Target, CdiI: MRIELESEAGVLRFLVKSTGAKNYFFDFDIVCDWNKKFSGCLPDRLFCSLNFDDIKRLVEYFYRHKLSVLADKVDGTLVFMPLENDFQIRFMAGEADSLEEGCFWIGFLFNFGGKDEDSSNVYFGFEASIDFSAVDDFCSSLRELIPDK

Starting binder, a nanobody: DVQLVESGGGLVQAGGSLRLSCAASGFTFDLGYDYWGRQAPGKGREWVSGILWSSGATAYASSVKGRFTISRDNAKNTLYLQMNNLKPEDTALYYCVKVYPPRRSLPPGGGDIEYWGQGTQVTVSS

A model of the two together, with the target as the first chain:
């Protein structure tokens, strides 16, 4: 199953490696298909682990931010972090005319540091614009991982 | 099988109040949001207010902020819109919408699934 987040920086493709092994965890390779201008200068393959709660919260954070942008009420930075803290998404300013027509900026920060209390976090990533349509497609793809029951 | 039924519309004097309800049935998924939209005669649809199902976070169009309040009763599966200090420009057909990400077996390009009510008319006289 392929899950894609399209942005002006390129496409992040979440490729499922394993499922259910860690109490409903999904292990992903994130294949980064950067725009040609950045190709060869940035890491193009990373790892993350998400549980069902992380996936649900990620969808909710994207929806929450869409509504905030539509209401012209983005006043601070909403930050998503999964349980394993493999990355952060920082939700930033945007513009929207409707639920179908809008965009906002995100900061997507990969964590190359350790995951325990004594390890330093080391972030690198990008800031880019994401269209509402790309958000909707990404959220729909994430939904496929969650059982209906 | 999702059904949405709006009620509570009517004729009201400017400065008055109305409470709209949207009762939902047949719905079993808990990840998404509700919103109220409206459509005035001869105009396009306008988003009014939304509320996330899980967190209860709310958002409002600038034209109604401070006057309208969106809420949910999860036990009754009912969405509300309390409308205070109504103005003639609030005259419209008000409708509720439930939005959640779909499961898809079809080609990409899909958005969220939307279920729509038929609407309830609000008319504000000067």
């Amino acid at each position: 199953m392929r899950i894609e987040l399209e942005s002006e920086a390129g496409v992040l493709r979440f490729l499922v490696k394993s499922t259910g092994a860690k109490n409903y965890f999904f292990d992903f390779d994130i294949v980064c298909d950067w725009n040609k201008k950045f190709s060869g200068c940035l890491p193009d393959r990373l790892f993350c682990s998400l549980n069902f709660d992380d996936i649900k919260r990620l969808v909710e954070y994207f929806y929450r931010h869409k509504l905030s942008v539509l209401a012209d009420k983005v006043d601070g930075t909403l930050v998503f972090m999964p349980l394993e803290n493999d990355f952060q998404i920082r939700f930033m300013a945007g513009e929207a005319d409707s639920l179908e027509e809008g965009c906002f900026w995100i900061g997507f920060l990969f964590n190359f540091g350790g995951k325990d209390e004594d390890s330093s976090n080391v972030y690198f990533g990008f800031e880019a614009s994401i269209d509402f349509s790309a958000v909707d497609d990404f959220c729909s793809s994430l939904r496929e991982l969650i059982p209906d029951k | 099988d999702v059904q949405l039924v709006e009620s509570g519309g009517g004729l009201v004097q400017a400065g008055g109040s109305l409470r709209l309800s949207c009762a939902a049935s047949g719905f079993t998924f808990d990840l998404g949001y509700d919103y109220w939209g409206r459509q005035a005669p001869g105009k396009g649809r306008e988003w009014v207010s939304g509320i996330l199902w899980s967190s209860g976070a709310t958002a409002y169009a600038s034209s109604v902020k401070g006057r309208f309040t969106i809420s949910r009763d999860n036990a009754k599966n009912t969405l509300y819109l309390q409308m205070n200090n109504l103005k003639p420009e609030d005259t419209a057909l008000y409708y509720c919408v439930k939005v959640y990400p779909p499961r898809r077996s079809l080609p990409p390009g899909g958005g969220d699934i939307e279920y729509w009510g038929q609407g309830t008319q609000v008319t504000v006289s000067s």

The site was mostly helical. One side offered the target's Val59, Tyr63, Leu67 and Leu70, with Leu99 in a nearby loop. The other was more polar, running from Asp136 through Ser140 and Arg143 to Asp148. Numbering is sequential along each chain, with no antibody scheme applied.

All structures and outcomes here were computed, and none was checked by experiment. Each variant was compared with the baseline, the best design up to that point.

## Variant 1: L31P

The binder's Leu31, in CDR1, rested against the target's Lys56 and Val59. With L31P swapped in, the binder ended up much weaker in the prediction, with no reliable pose. Proline probably lost leucine's hydrophobic reach, and its ring may have distorted the loop.

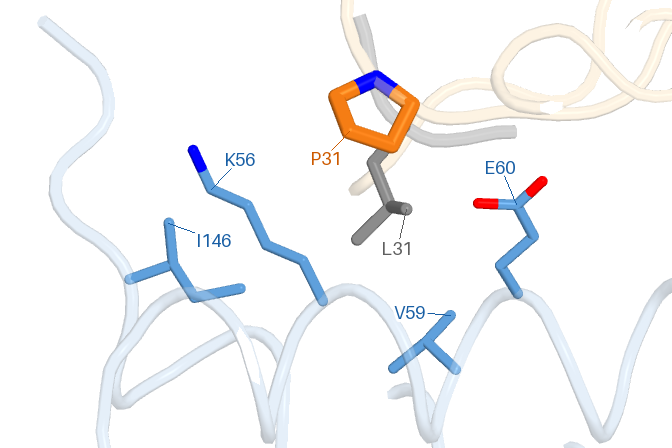
L31P overlaid on the earlier pose near the target's Lys56 and Val59, with the old side chain gray, the new one orange and target residues blue. Here and below, any dashes link polar atoms that lie close in one sampled model; the text goes by what most predictions agree on, which may be fewer bonds.

## Variant 2: S54A+P101R

Ser54 in CDR2 only grazed the target's Glu60, while Pro101 in CDR3 sat against its Tyr63, Cys139, Ser140 and Arg143. From what the model said, S54A+P101R likely diminished binding greatly. No convincing complex formed. A long, positive side chain beside the target's Arg143 was the obvious suspect, though neither swap was tested alone.

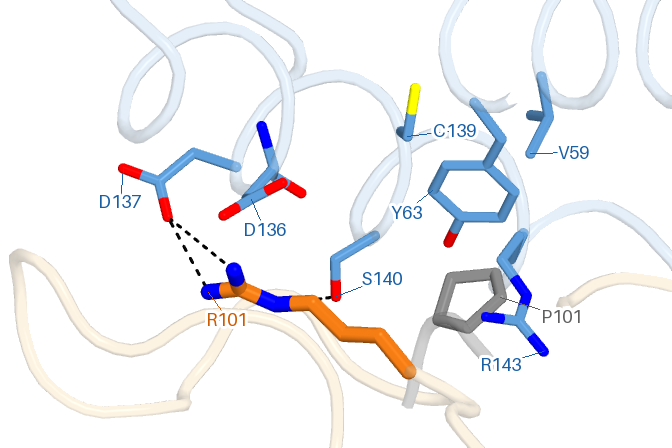
P101R among the target's Tyr63, Cys139, Ser140 and Arg143.

## Variant 3: P102G+P107L

In CDR3, Pro102 leaned on the target's Ser140, and Pro107 had no lasting contact. The P102G+P107L variant was predicted to bind far more strongly and became the baseline.

The backbones of the binder's Gly102 and Gly111 now hydrogen-bonded to Ser140, and its Arg104 settled against the target's Ser141 and Glu144. Leu107 stayed clear of the target. Removing two prolines may have let the loop fit the helix more closely, but the credit belonged to the pair.

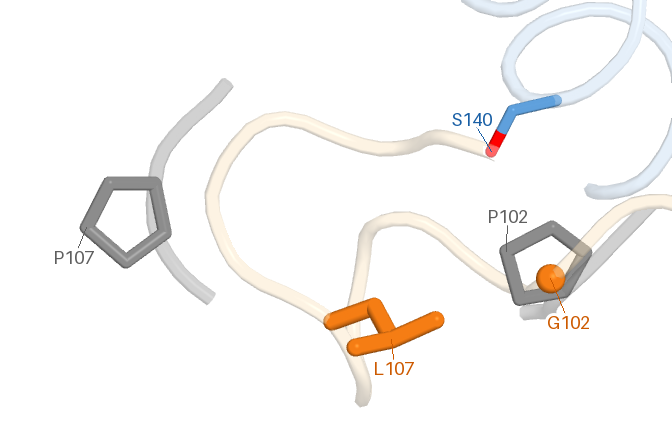
P102G+P107L with the target's Ser140.

## Variant 4: G32R+P101V

Gly32 in CDR1 brushed the target's Tyr63, and Pro101 lay against its Tyr63, Cys139 and Arg143. The thing to know about G32R+P101V is that it sharply weakened the modelled interaction, leaving the binder's placement uncertain. Arginine may have crowded a glycine-sized space, or valine may have lost the bend that proline supplied.

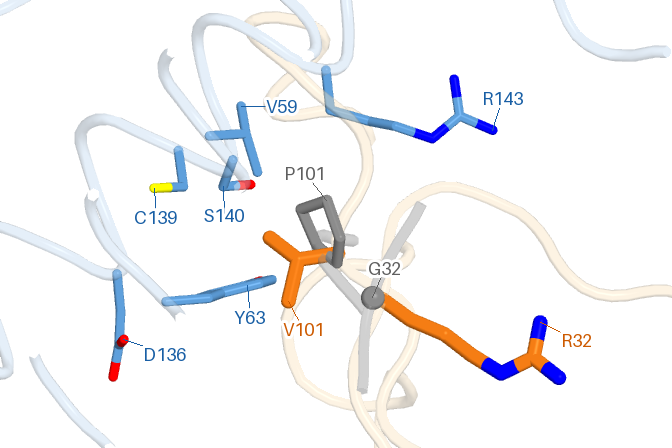
G32R+P101V overlaid on the earlier pose near the target's Val59, Tyr63 and Arg143.

## Variant 5: Y33N+S55Y

Tyr33 in CDR1 covered the target's Tyr63, Leu67 and Leu99. Ser55 in CDR2 hydrogen-bonded to its Glu60 through both backbone and side chain. I'd call Y33N+S55Y a heavy loser for predicted binding. The model could not settle on a pose, plausibly because one swap removed a broad aromatic surface and the other put bulk in a close polar contact.

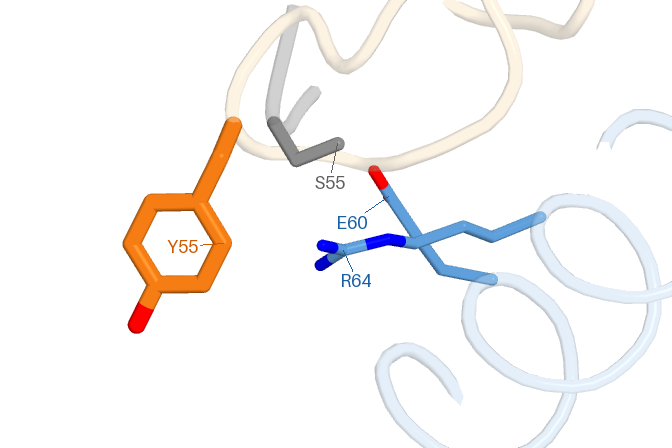
S55Y overlaid on the earlier pose beside the target's Glu60 and Arg64.

## Variant 6: I113Y

Ile113 in CDR3 had no persistent contact with the target. Swapping in I113Y gave a weaker predicted binder. The tyrosine found no partner either, while the binder's Arg104 traded its contact with the target's Ser141 for a hydrogen bond to the Asp137 backbone. Those shifts did not clearly explain the drop.

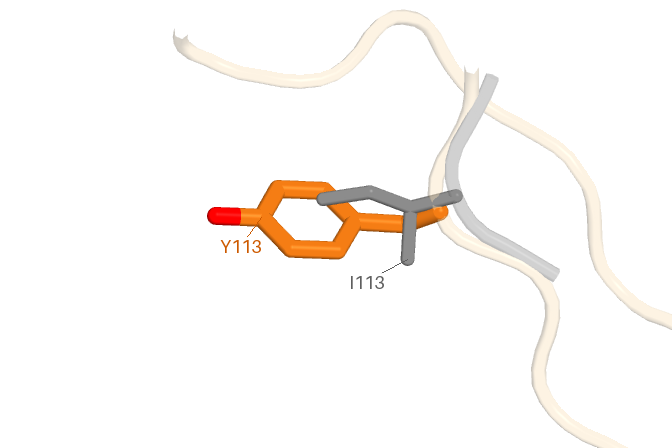
I113Y, with no target residue near enough to draw.

## Variant 7: G32Y+Y33F

The binder's Gly32 skimmed the target's Tyr63, and Tyr33 lay across its Tyr63, Leu67 and Leu99. According to the model, G32Y+Y33F likely cut binding severely, and no dependable pose emerged. Phenylalanine kept the ring, so the added bulk at 32 seemed the likelier cause, though the missing hydroxyl could also have mattered.

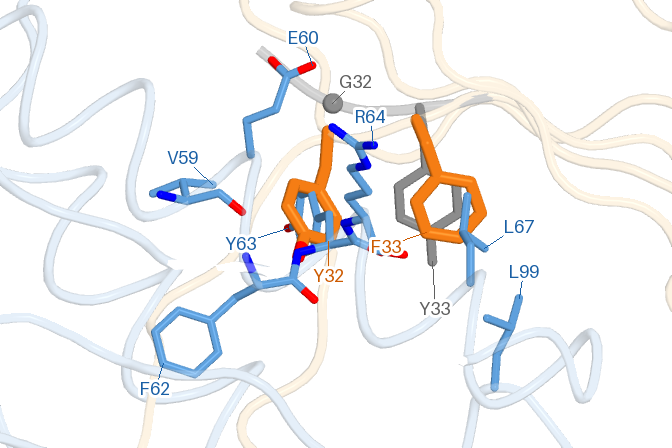
G32Y+Y33F overlaid on the earlier pose near the target's Tyr63, Leu67 and Leu99.

## Variant 8: L52N+S55M

Leu52 in CDR2 nestled among the target's Glu60, Tyr63, Arg64 and Leu67, beside Ser55's hydrogen bonds to Glu60. The L52N+S55M variant bound far less strongly than the baseline in the prediction, and its position was unresolved. Asparagine offered less nonpolar surface and methionine lacked serine's hydroxyl, so either could have been responsible.

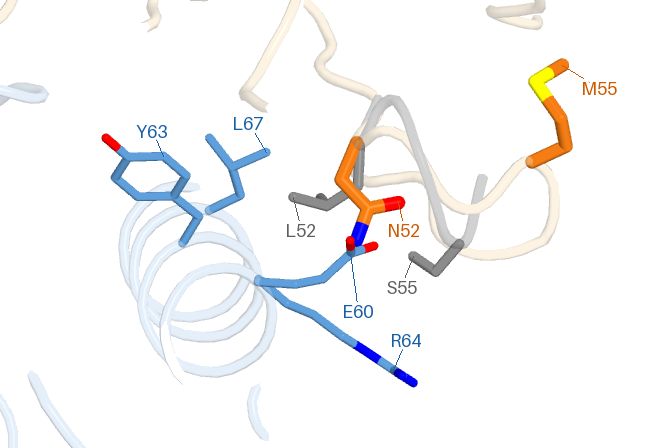
L52N+S55M overlaid on the earlier pose by the target's Glu60, Tyr63, Arg64 and Leu67.

## Variant 9: L52W

Here the binder's Leu52 changed alone, in the same niche on the target's helix. L52W greatly weakened the predicted interaction, yielding no trustworthy complex. Tryptophan is hydrophobic too, which suggested that size and shape mattered here.

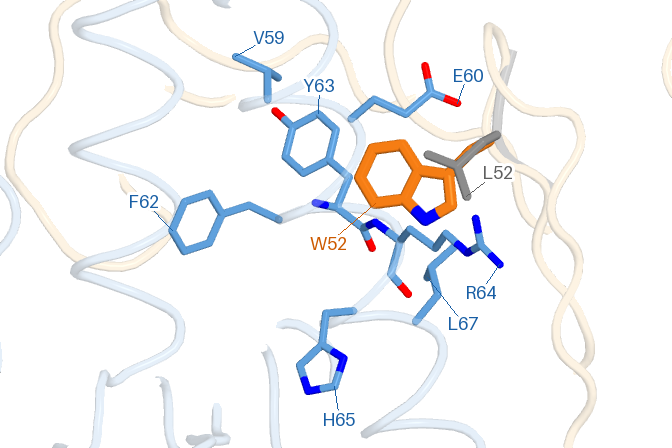
L52W overlaid on the earlier pose among the target's Glu60, Tyr63, Arg64 and Leu67.

## Variant 10: Y35N

Tyr35 in CDR1 touched the target's Leu99. I'd call Y35N a winner for predicted binding, and it became the baseline.

Asn35 kept that contact, the binder's Val97 joined it, and Tyr33 gained a hydrogen bond to the target's Lys66. Some contacts faded, including Leu52's with the target's Glu60 and a salt bridge from Arg103 to its Glu144. The smaller side chain perhaps let Leu99 sit closer to the nanobody.

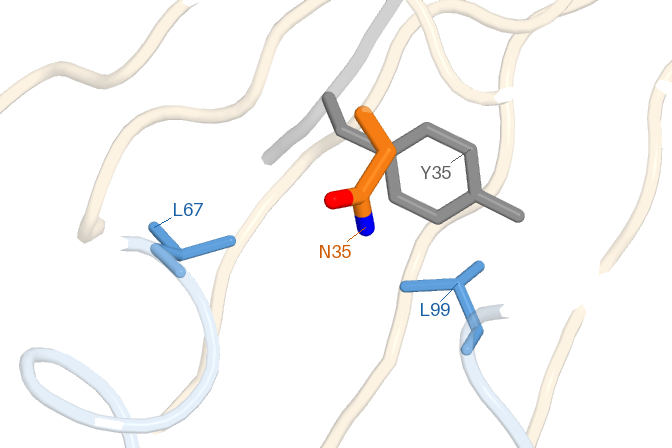
Y35N beside the target's Leu67 and Leu99.

## Variant 11: P101I

The binder's Pro101 now rested on the target's Tyr63 and Arg143. With P101I, the binder ended up with far weaker predicted binding.

Isoleucine touched the target's Val59 and Tyr63 but left Arg143. The binder's Gly102 lost its hydrogen bond to Ser140, and Leu31 pulled away from Lys56 and Glu60, despite some gains elsewhere. Proline's compact ring probably held CDR3 in a shape that suited the site.

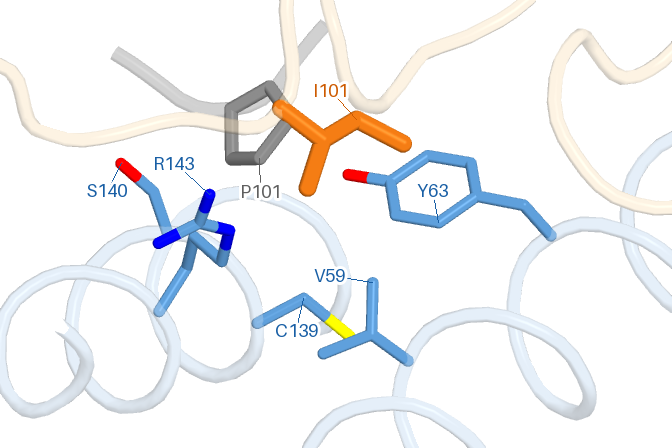
P101I with the target's Val59, Tyr63, Ser140 and Arg143.

## Variant 12: G109Y

Gly109 in CDR3 made only glancing contact with the target's Asp137. From what the model said, G109Y likely had little effect on binding, so the baseline stood. Tyrosine hardly reached Asp137 either, and presumably lay outside the interface.

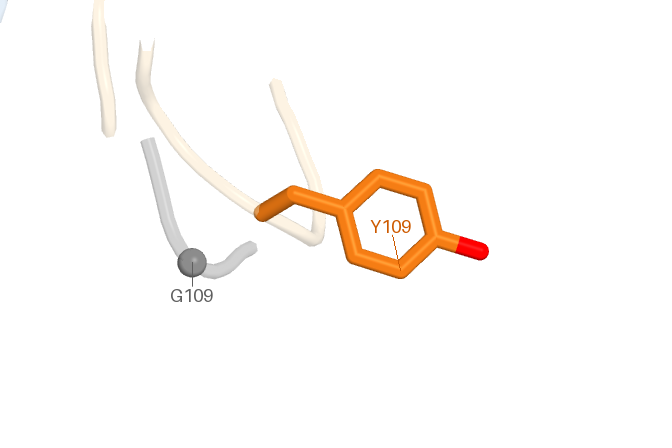
G109Y, with no target residue close enough to show.

## Variant 13: L52K

The binder's Leu52 was seated against the target's Tyr63, Arg64 and Leu67. The L52K variant was predicted to bind much less strongly, with no credible pose. Lysine likely brought positive charge too near Arg64 while giving up leucine's branched fit.

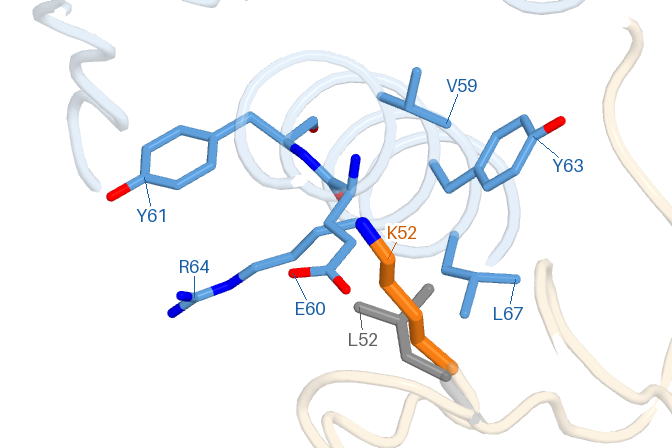
L52K overlaid on the earlier pose near the target's Tyr63, Arg64 and Leu67.

## Variant 14: Y33R+R103N

The binder's Tyr33 lay on the target's Tyr63 and Leu67 and hydrogen-bonded to Lys66. Arg103 in CDR3 formed a salt bridge with the target's Asp148, though it also sat near the like-charged Arg143. Y33R+R103N weakened the computed interaction drastically, and the binder found no clear seat. Placing arginine by Lys66, losing the ring and removing the salt bridge could all have contributed.

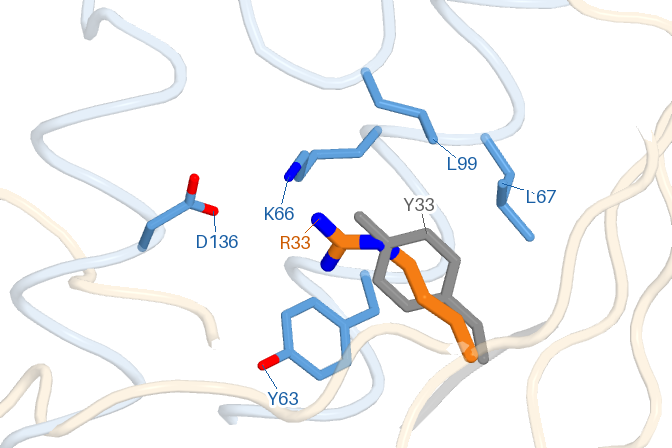
Y33R overlaid on the earlier pose by the target's Tyr63, Lys66 and Leu67.

## Variant 15: E114Y

Glu114 in CDR3 pressed against the target's Glu100, putting two negative charges together. I'd call E114Y a winner in the prediction, and it was carried forward.

Tyr114 hydrogen-bonded to the target's Lys66 and Asp136 and lay against Leu99, Glu100 and Asp136. The binder's Trp116 also reached Glu100. Relieving the repulsion and adding these contacts apparently outweighed some losses, including Gly102's hydrogen bond to the target's Ser140.

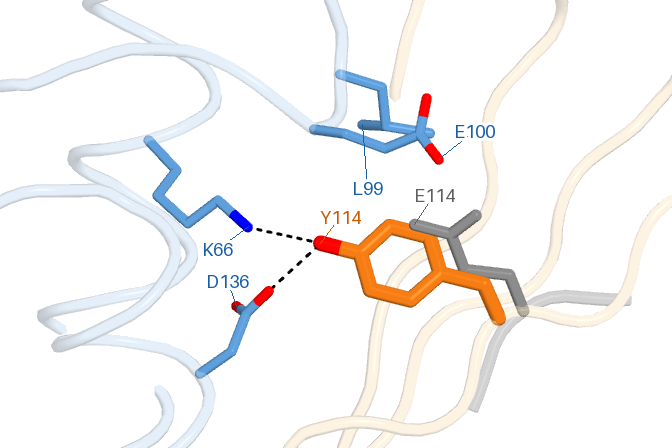
E114Y among the target's Lys66, Leu99, Glu100 and Asp136.

## Variant 16: I113Y

The binder's Ile113 still had no steady partner, but the baseline now included Asn35 and Tyr114. With I113Y swapped in, predicted binding ended up about the same, and the swap was not kept.

This time tyrosine touched the target's Asp136, Asp137 and Ser140, hydrogen-bonding to Asp137. However, the binder's Asp112 lost its hold on Tyr63, and Trp47 left Leu67. Gains and losses seemed to cancel, and the contrast with variant 6 suggested that a swap's effect depended on its surroundings.

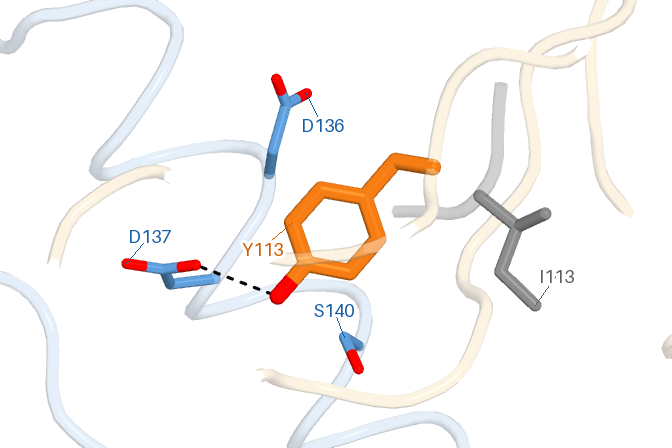
I113Y beside the target's Asp136, Asp137 and Ser140.

## What the predictions favored

The best design was variant 15, carrying Y35N+P102G+P107L+E114Y. It had a confidently modelled interface and far better predicted binding than the start.

Final sequence: DVQLVESGGGLVQAGGSLRLSCAASGFTFDLGYDNWGRQAPGKGREWVSGILWSSGATAYASSVKGRFTISRDNAKNTLYLQMNNLKPEDTALYYCVKVYPGRRSLLPGGGDIYYWGQGTQVTVSS

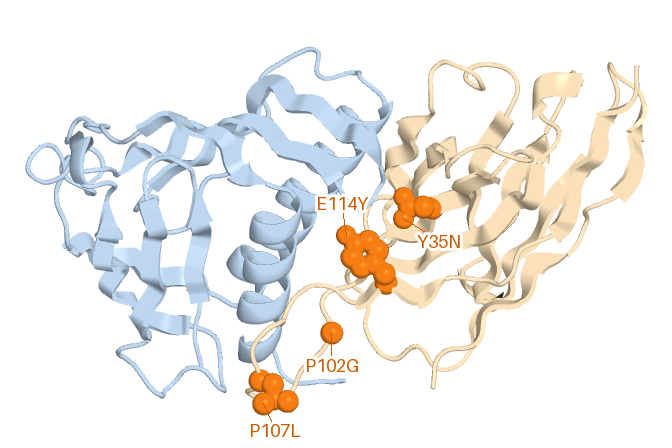
The final complex, with the target pale blue, the binder pale orange and the changed side chains as orange spheres.

The predictions favored a closely fitted nonpolar core against the target's Val59, Tyr63 and Leu67: leucine at binder positions 31 and 52, and proline at 101. Tyr33 and the framework's Trp47 also covered this surface, though Tyr33 was only changed in pairs and Trp47 never was.

Around the target's Leu99 and Glu100, they favored the smaller asparagine at binder position 35 and an uncharged, hydrogen-bonding tyrosine at 114. On the polar side, the best design had Gly102 and Leu107 in place of two prolines, with Gly111's backbone bonded to the target's Ser140, Arg104's backbone to Glu144, and Arg103 paired with Asp148.

The predictions argued against proline at 31, bulk or positive charge at 52, and replacing Pro101. Less certainly, since those swaps came in pairs, they discouraged large side chains at 32 and 55. Extra rings at 109 and 113 brought no predicted gain.